A nanobody against a cupin domain-containing protein from Paracoccaceae

An aspartate marked the binding site on this cupin protein, lying on a strand where an arginine and a tyrosine of the starting nanobody both reached it. All structures and outcomes here came from prediction, and no affinity was measured.

Target: MDKPADAAPGASDPVTPGSGIVSRPAPERVVEGDPVFTTWEISEIPAATGFWSGTPGAHRMARDRRTWEQFLLLEGEIELTPEGGATVRHGAGAAVTIPAGFTGIWRTLSPVRKYDVTLAL

Starting nanobody: DVQLVESGGGLVQAGGSLRLSCAASGFDFRYSGMYWGRQAPGKGREWVSGISVRYGSIAYASSVKGRFTISRDNAKNTLYLQMNNLKPEDTALYYCVKSPGDLGWNIWGDLDAQYWGQGTQVTVSS

Structure prediction before any mutation:
């Protein structure tokens, strides 16, 4: 008898266990609008993983030199503009890496949801 | 060993202000999410405000938004809570809280697994 795969590694549904943690970028990081984040944390060890959603707006990102993230965009569209670089647009289905030490602007063009993994290098 | 030492509590009249401090040691303060929690007499613990390192963002409980401001000073390994326009319902033992991991929010997870200080008493008289 095959051992049950612990009900198979299942998707974590961020809307089922509670409403998440609502937050906003620190005020000095707001570039446009009033973006509101909601975060559902799944794990923190060995890597910080979870779901995140954001409403339209733009905010500045300044990641520590050891903070690396990869995310899968589940819904919506964003633009990422590295400091001194060109704007790149991403839509649902994109897998995107935010390299350690990234600085730039995150623009949420429509309501977005992502699954993300963050490592401290 | 993780150590969190709160201070700055006291007795204050309604409408007044207090600034709480939390001296932290035993971990790399720069990379840890930090939170303030509180427990009123006869009530359960309540999350008040947090700073996420992972998202560079700040969250407040609805009951304190607009009146309380959380901040941190990484050079001094200190977390702050500026409390303005205090109300009698803000009376509680206030705790500094560290996430069990280095990057997470873990505000609503297993509160018993998080690192808590001893607390500093805030009493708001009417």
């Amino acid at each position: 008898m095959d051992k049950p795969a612990d009900a198979a590694p299942g998707a974590s549904d961020p809307v089922t266990p509670g409403s998440g943690i609502v937050s906003r970028p620190a005020p000095e990081r707001v570039v446009e609008g009033d973006p509101v984040f909601t975060t559902w944390e799944i794990s923190e060890i060995p890597a910080a993983t979870g779901f995140w959603s954001g409403t339209p707006g733009a905010h500045r990102m300044a990641r520590d030199r050891r903070t690396w993230e990869q995310f899968l965009l589940l819904e919506g569209e964003i633009e990422l503009t590295p400091e001194g670089g060109a704007t790149v647009r991403h839509g649902a289905g994109a897998a995107v890496t935010i390299p350690a030490g990234f600085t730039g602007i995150w623009r949420t063009l429509s309501p977005v949801r992502k699954y993300d993994v963050t490592l401290a290098l | 060993d993780v150590q969190l030492v709160e201070s700055g509590g006291g007795l204050v009249q309604a409408g007044g202000s207090l600034r709480l401090s939390c001296a932290a040691s035993g971990f790399d303060f720069r990379y840890s999410g930090m939170y303030w929690g509180r427990q009123a007499p006869g009530k359960g613990r309540e999350w008040v405000s947090g700073i996420s390192v992972r998202y560079g963002s700040i969250a407040y409980a609805s009951s304190v938004k607009g009146r309380f401001t959380i901040s941190r000073d990484n050079a001094k390994n200190t977390l702050y809570l500026q409390m303005n326009n205090l109300k009698p319902e803000d009376t509680a033992l206030y705790y500094c809280v560290k996430s069990p991991g280095d990057l997470g929010w873990n505000i609503w997870g297993d509160l018993d697994a998080q690192y808590w200080g001893q607390g500093t008493q805030v009493t708001v008289s009417s």

Numbering runs sequentially along each chain, without an antibody scheme, and every swap was in the binder. At the start, Arg54 in the binder's CDR2 formed a salt bridge with that aspartate, the target's Asp116, and binder Tyr55 hydrogen-bonded to it. CDR1 touched the target's Asp64, while CDR3 reached its Ile21, Ser23 and Glu44.

The first mutant combined Y31A in CDR1 and G101R in CDR3, and its predicted affinity sank below the starting design's. Binder Tyr31 had rested against target Asp64, and the backbone of Gly101 had hydrogen-bonded to target Glu44. Arginine might have suited that acid, but the mutant could not be placed reliably on the target.

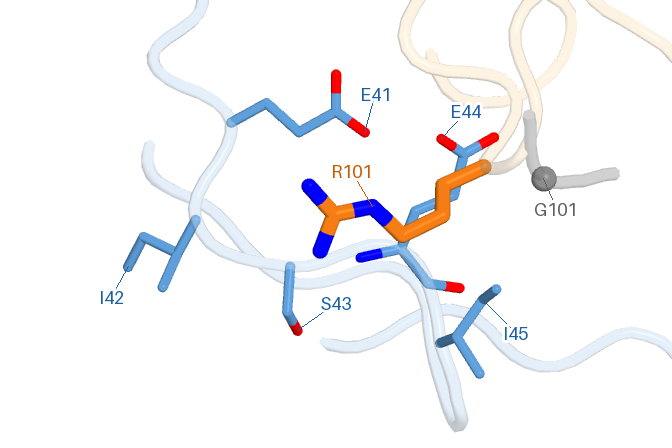
G101R is overlaid on the earlier pose near target Glu41, Ser43 and Glu44, with the old side chain gray, the new one orange and target residues blue. Here and below, any dashes link polar atoms that lie close in one sampled model; the text counts only contacts that most of the models share.

It seemed from the model that R54V with S99A was unfavorable to binding. Besides its salt bridge, binder Arg54 had hydrogen-bonded to the target's Thr118 and Ala48 backbone, whereas Ser99 in CDR3 only grazed target Glu44. No dependable pose emerged. Short, uncharged valine was the likelier cause, though it was not tested alone.

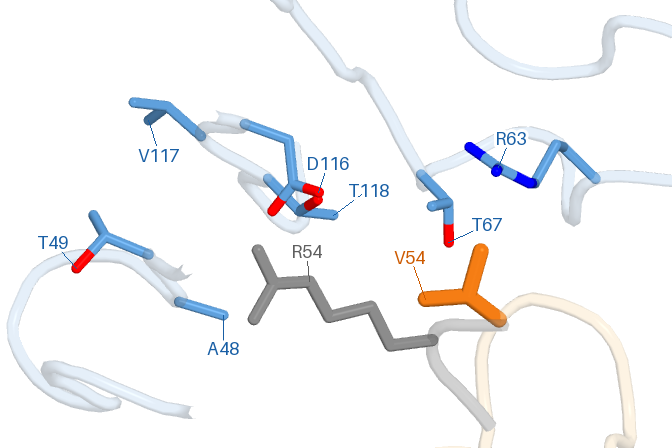
R54V is overlaid on the earlier pose near target Ala48, Asp116 and Thr118.

With S57T, I58L and G101A, affinity was expected to decrease. In CDR2, Ser57 had hydrogen-bonded to target Ser23 and leaned on Phe37, while Ile58 paired backbones with target Arg24 and touched Ala26. These conservative swaps may have disturbed a close fit, as may the methyl added at binder position 101, but the pose was too uncertain to tell.

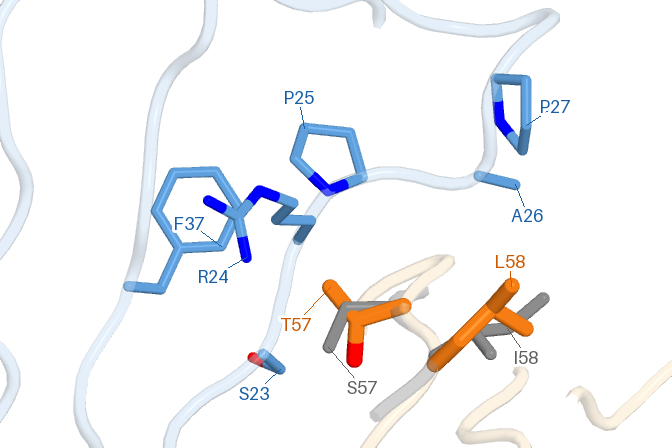
S57T and I58L are shown with target Ser23, Arg24, Ala26 and Phe37.

Per the model, Y31S with G104Y probably lowered affinity. One swap removed the ring beside target Asp64, and the other added a ring at a CDR3 position that had no stable contact. The complex was unresolved, so neither could be singled out, and the starting design remained the best so far.

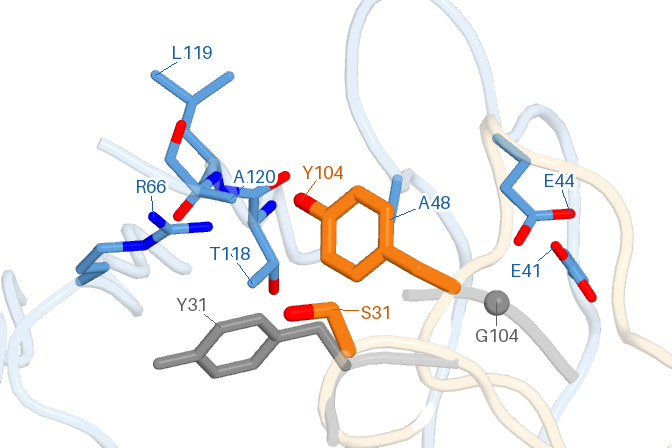
G104Y and Y31S are overlaid on the earlier pose near target Glu44, Arg66 and Ala120.

R30S, G56E and G104S together appeared highly beneficial to predicted binding. Gly56 in CDR2 had only brushed the target's Pro25, Ala26 and Arg29. Glu56 formed salt bridges with target Arg29 and Arg63, lay along Met61 through Arg63, and hydrogen-bonded to the backbone of Ala62 and Arg63. Binder position 30 still had no lasting contact, and Ser104 just reached target Glu44. The pose shifted, bringing binder Tyr31 against target Ala120 and taking binder Ile107 off target Ile21. An acid between arginines was the most plausible source of the gain, though it was not isolated. All three swaps were carried forward.

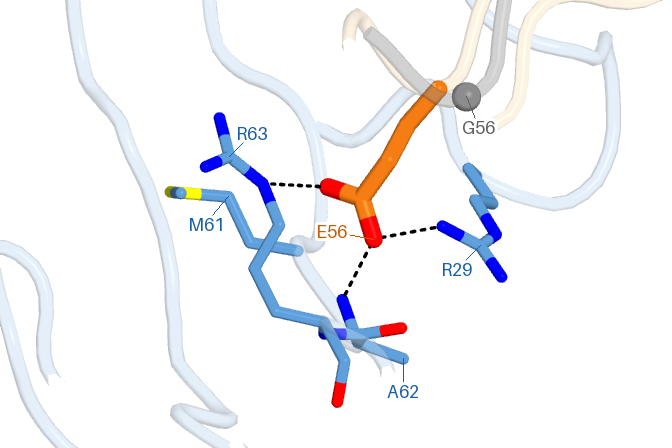
G56E is shown with target Arg29, Met61, Ala62 and Arg63.

The predicted affinity of the R54K, S104W mutant fell far below the best design so far, and its placement was unreliable. Lysine kept the charge facing target Asp116 but lacked arginine's broad, flat hydrogen-bonding group, which had probably helped it reach Ala48 and Thr118 too. Tryptophan might also have crowded target Glu44.

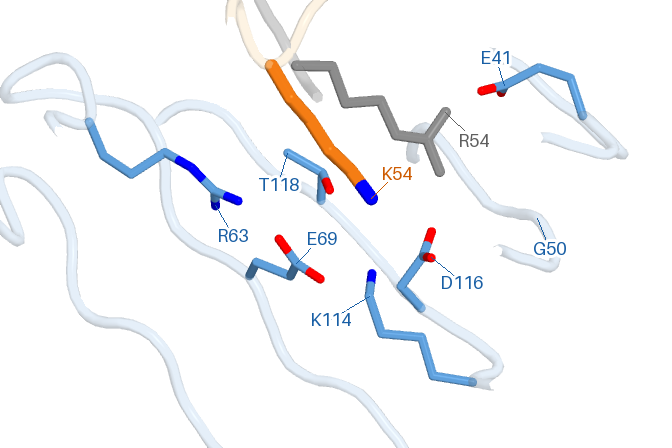
R54K is shown with target Glu41, Asp116 and Thr118.

In the model, S57I with S104Y seemed strongly unfavorable to binding. Isoleucine lacked the hydroxyl that binder Ser57 had offered target Ser23, and tyrosine put a ring where serine had skimmed target Glu44. Both positions may have needed something small, but there was no credible pose to confirm it.

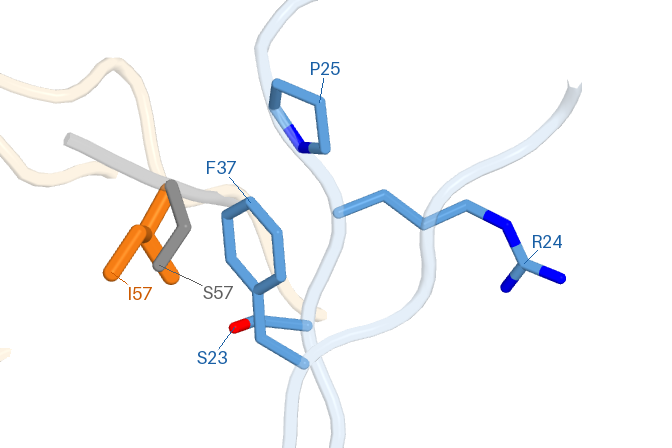
S57I is overlaid on the earlier pose near target Ser23, Arg24 and Phe37.

When CDR3 received L103T and W108F, expected affinity decreased sharply. Binder Leu103 had sat against target Ala120, and Trp108 against target Met1 and Ile21. Neither smaller replacement held a contact. Binder Trp105 settled onto target Ser23, but that apparently did not repay the lost nonpolar contact.

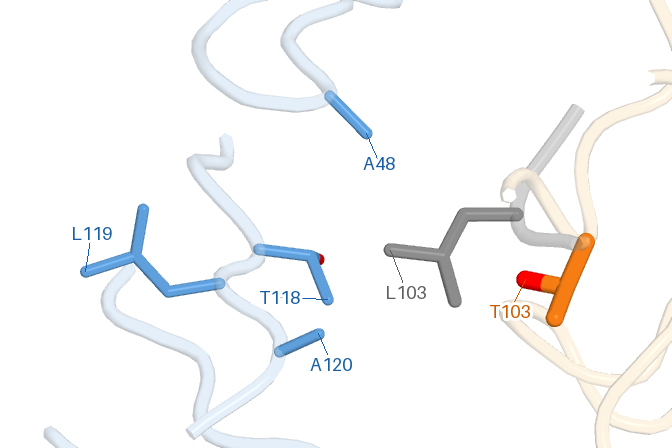
L103T is shown with target Thr118, Leu119 and Ala120.

According to the model, W105H with W108V greatly lowered affinity. Binder Trp105 had only skirted target Glu41, and histidine made no persistent contact. Val108 lost the target's Met1 and Ile21. In CDR2, Glu56 moved against target Arg29, but Arg54 lost its hydrogen bond to the target's Ala48 backbone, suggesting that the disturbance spread beyond CDR3.

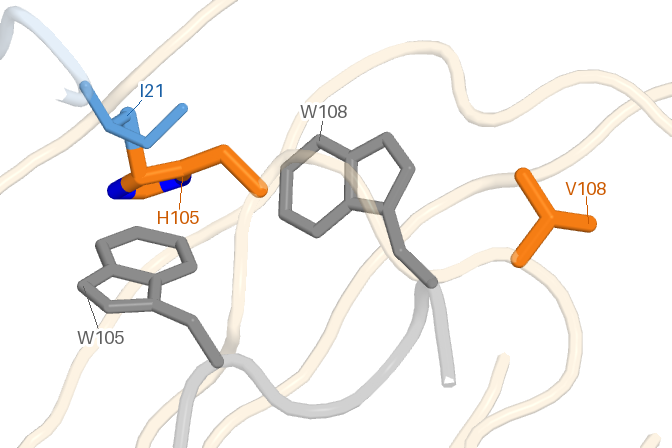
W105H and W108V are shown near target Ile21, with the old binder overlaid on the new pose.

L103A with W105Q appeared very detrimental to predicted binding, and the nanobody found no settled position. Alanine cut back the side chain that had met target Ala120, while glutamine replaced a ring only loosely near target Glu41. Shortening Leu103 was the more obvious suspect, without proof.

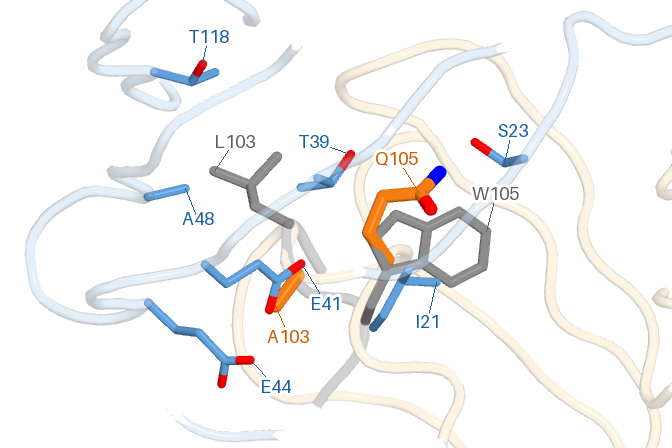
W105Q and L103A are shown with target Glu41, Glu44 and Thr118.

The R54F, Y55D mutant's affinity was predicted to sink far below the best design so far. Binder Tyr55 had lain against target Thr39 and Trp52 while hydrogen-bonding to Asp116. The swaps removed both partners of Asp116 and introduced a negative charge nearby. Repulsion was a reasonable guess, but no trustworthy complex was obtained.

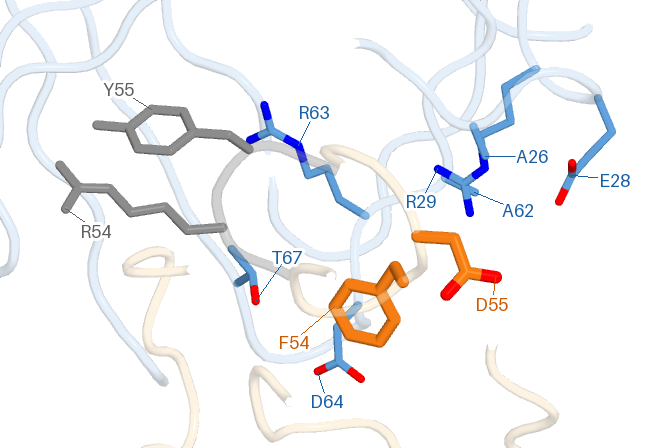
R54F and Y55D are overlaid on the earlier pose near target Arg29, Arg63 and Asp64.

It seemed that G101Y, W105S and W108N together were unfavorable to modelled binding, despite several new contacts. Binder Gly101 had been free of the target since the pose shifted, and tyrosine now lay against target Glu44 and Ile45. Binder Ser105 and the Asn106 backbone hydrogen-bonded to target Glu41, and binder Leu103 gained target Thr118 and Leu119. Asn108 kept target Ile21 but lost Met1, so the missing tryptophan there may have outweighed the gains.

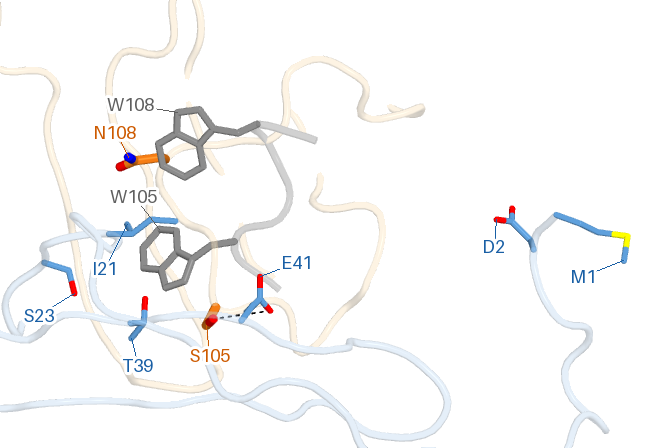
W105S and W108N are shown with target Met1, Ile21 and Glu41.

With R54H, D102E and W105F in place, affinity was expected to drop steeply. Histidine, shorter than arginine and mostly neutral, was a doubtful partner for target Asp116. Binder Asp102 had held no regular contact and Trp105 only a marginal one, which pointed toward position 54, although the binding mode was left undetermined.

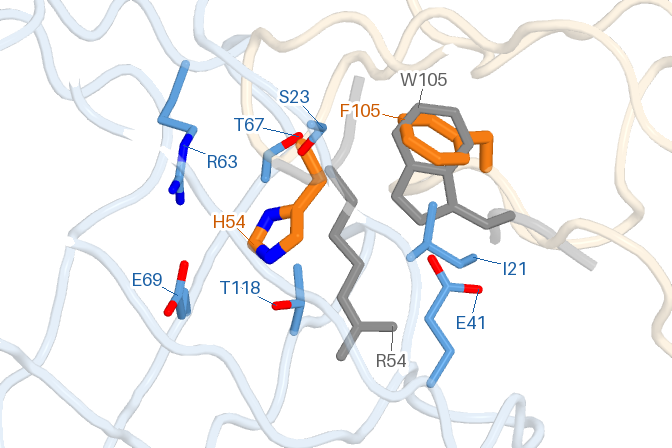
R54H and W105F are shown with target Glu41, Arg63 and Thr118.

Per the model, E56D with I58L lowered affinity by a wide margin. Binder Leu58 kept isoleucine's contacts with target Arg24 and Ala26. Asp56 retained the salt bridges and the contact with target Met61, but lost the snug fit and backbone hydrogen bonds at Ala62 and Arg63. New bonds from binder Arg54 to target Glu41, Thr49 and Arg63 did not compensate. The inference was that position 56 needed glutamate's length as well as its charge.

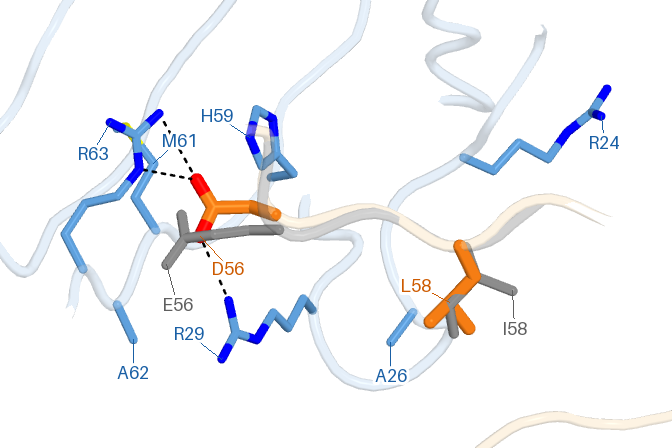
E56D and I58L are shown with target Arg24, Arg29, Ala62 and Arg63.

S52L with G101Y appeared beneficial to predicted binding. In CDR2, Leu52 lightly touched target Ser23 and Thr39, where serine had made no firm contact. Binder Tyr101 again covered target Glu44 and Ile45, this time with Trp108 intact, and that added surface plausibly helped, though Leu52 may have shared the credit. Binder Arg54 lost its hydrogen bond to target Thr118. Both swaps joined the best design so far.

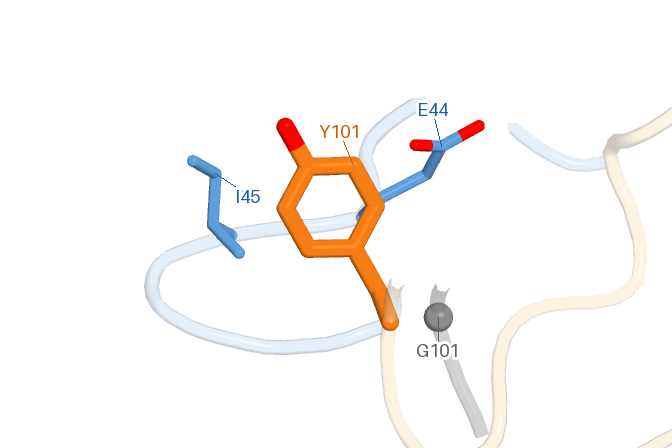
G101Y is shown with target Glu44 and Ile45.

The computed affinity of the Y31L, W105S mutant rose above the best design so far. Binder Leu31 kept tyrosine's contacts with target Asp64 and Arg66 but gave up Ala120. Ser105 kept the backbone hydrogen bond that Trp105 had by then formed with target Glu41, and let go of Ile21. Binder Ser30 gained a hydrogen bond to target Arg66, and Leu103 gained target Thr67 and Leu119. Smaller side chains may have let the loops settle closer. Both swaps were retained.

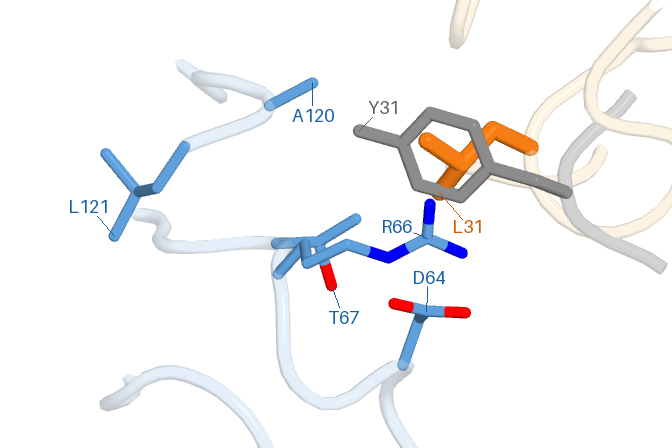
Y31L is shown with target Asp64, Arg66 and Ala120.

R54S, E56M and S104H seemed, in the prediction, severely unfavorable to binding. They removed the charges that had paired with target Asp116, Arg29 and Arg63, and replaced a serine that now hydrogen-bonded to target Glu44. The mutant could not be positioned with confidence, consistent with the loss of those polar anchors.

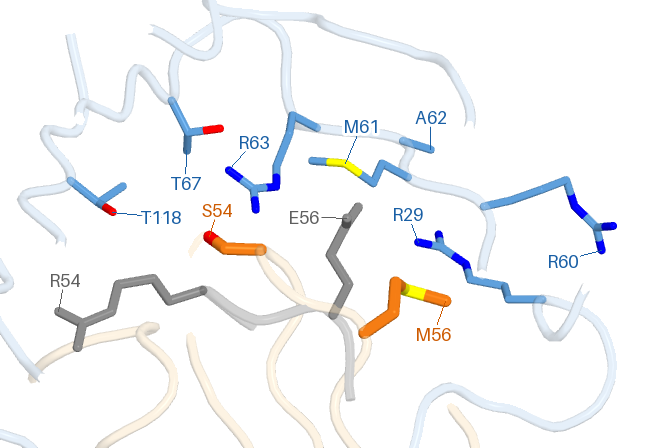
R54S and E56M are overlaid on the earlier pose near target Arg29, Arg63 and Thr118.

With Y55W and D102G, affinity was expected to decrease. Binder Trp55 still touched target Thr39 and Trp52 and hydrogen-bonded to Asp116, but no longer nestled against that aspartate. Gly102 lost a faint contact with target Ala120, while binder Ser104 gained a hydrogen bond to target Glu41. These small differences did not clearly explain the result.

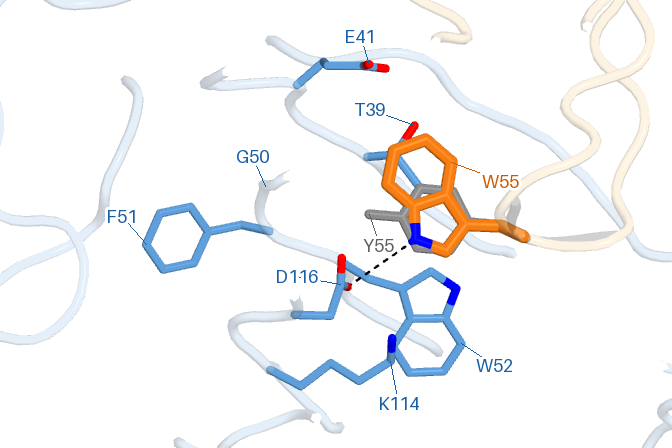
Y55W is shown with target Thr39, Trp52 and Asp116.

The best design overall therefore carried R30S, Y31L, S52L, G56E, G101Y, G104S and W105S. It was predicted to bind far better than the start, with a confidently modelled interface.

Final nanobody: DVQLVESGGGLVQAGGSLRLSCAASGFDFSLSGMYWGRQAPGKGREWVSGILVRYESIAYASSVKGRFTISRDNAKNTLYLQMNNLKPEDTALYYCVKSPYDLSSNIWGDLDAQYWGQGTQVTVSS

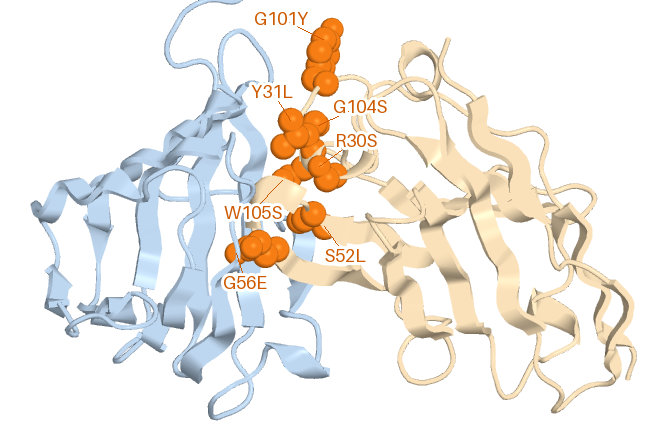
The whole final complex is shown with the target pale blue, the binder pale orange and side chains that differ from the start as orange spheres.

Although swaps always came in groups, the predictions favored a binder anchored through CDR2. That meant arginine at 54 for the target's Asp116 and its Ala48 and Thr49 backbone, tyrosine at 55 against target Thr39, Trp52 and Asp116, and glutamate at 56 between target Arg29 and Arg63. Binder Ser57 and Ile58 held the target's Ser23 and Arg24 backbone.

In CDR3, the predictions favored tyrosine at 101 over target Glu44 and Ile45, leucine at 103 against target Thr118 through Ala120, and serines at 104 and 105 beside target Glu44 and Glu41. In CDR1, Asp28, Ser30 and Leu31 gathered around target Arg66. They disfavored mutants that replaced Arg54, shortened Glu56 or Leu103, enlarged Ser57, put a ring at 104, or cut position 31 down to alanine or serine. Every mutant lacking Trp108 also fared worse, although that residue was not among the final design's main contacts.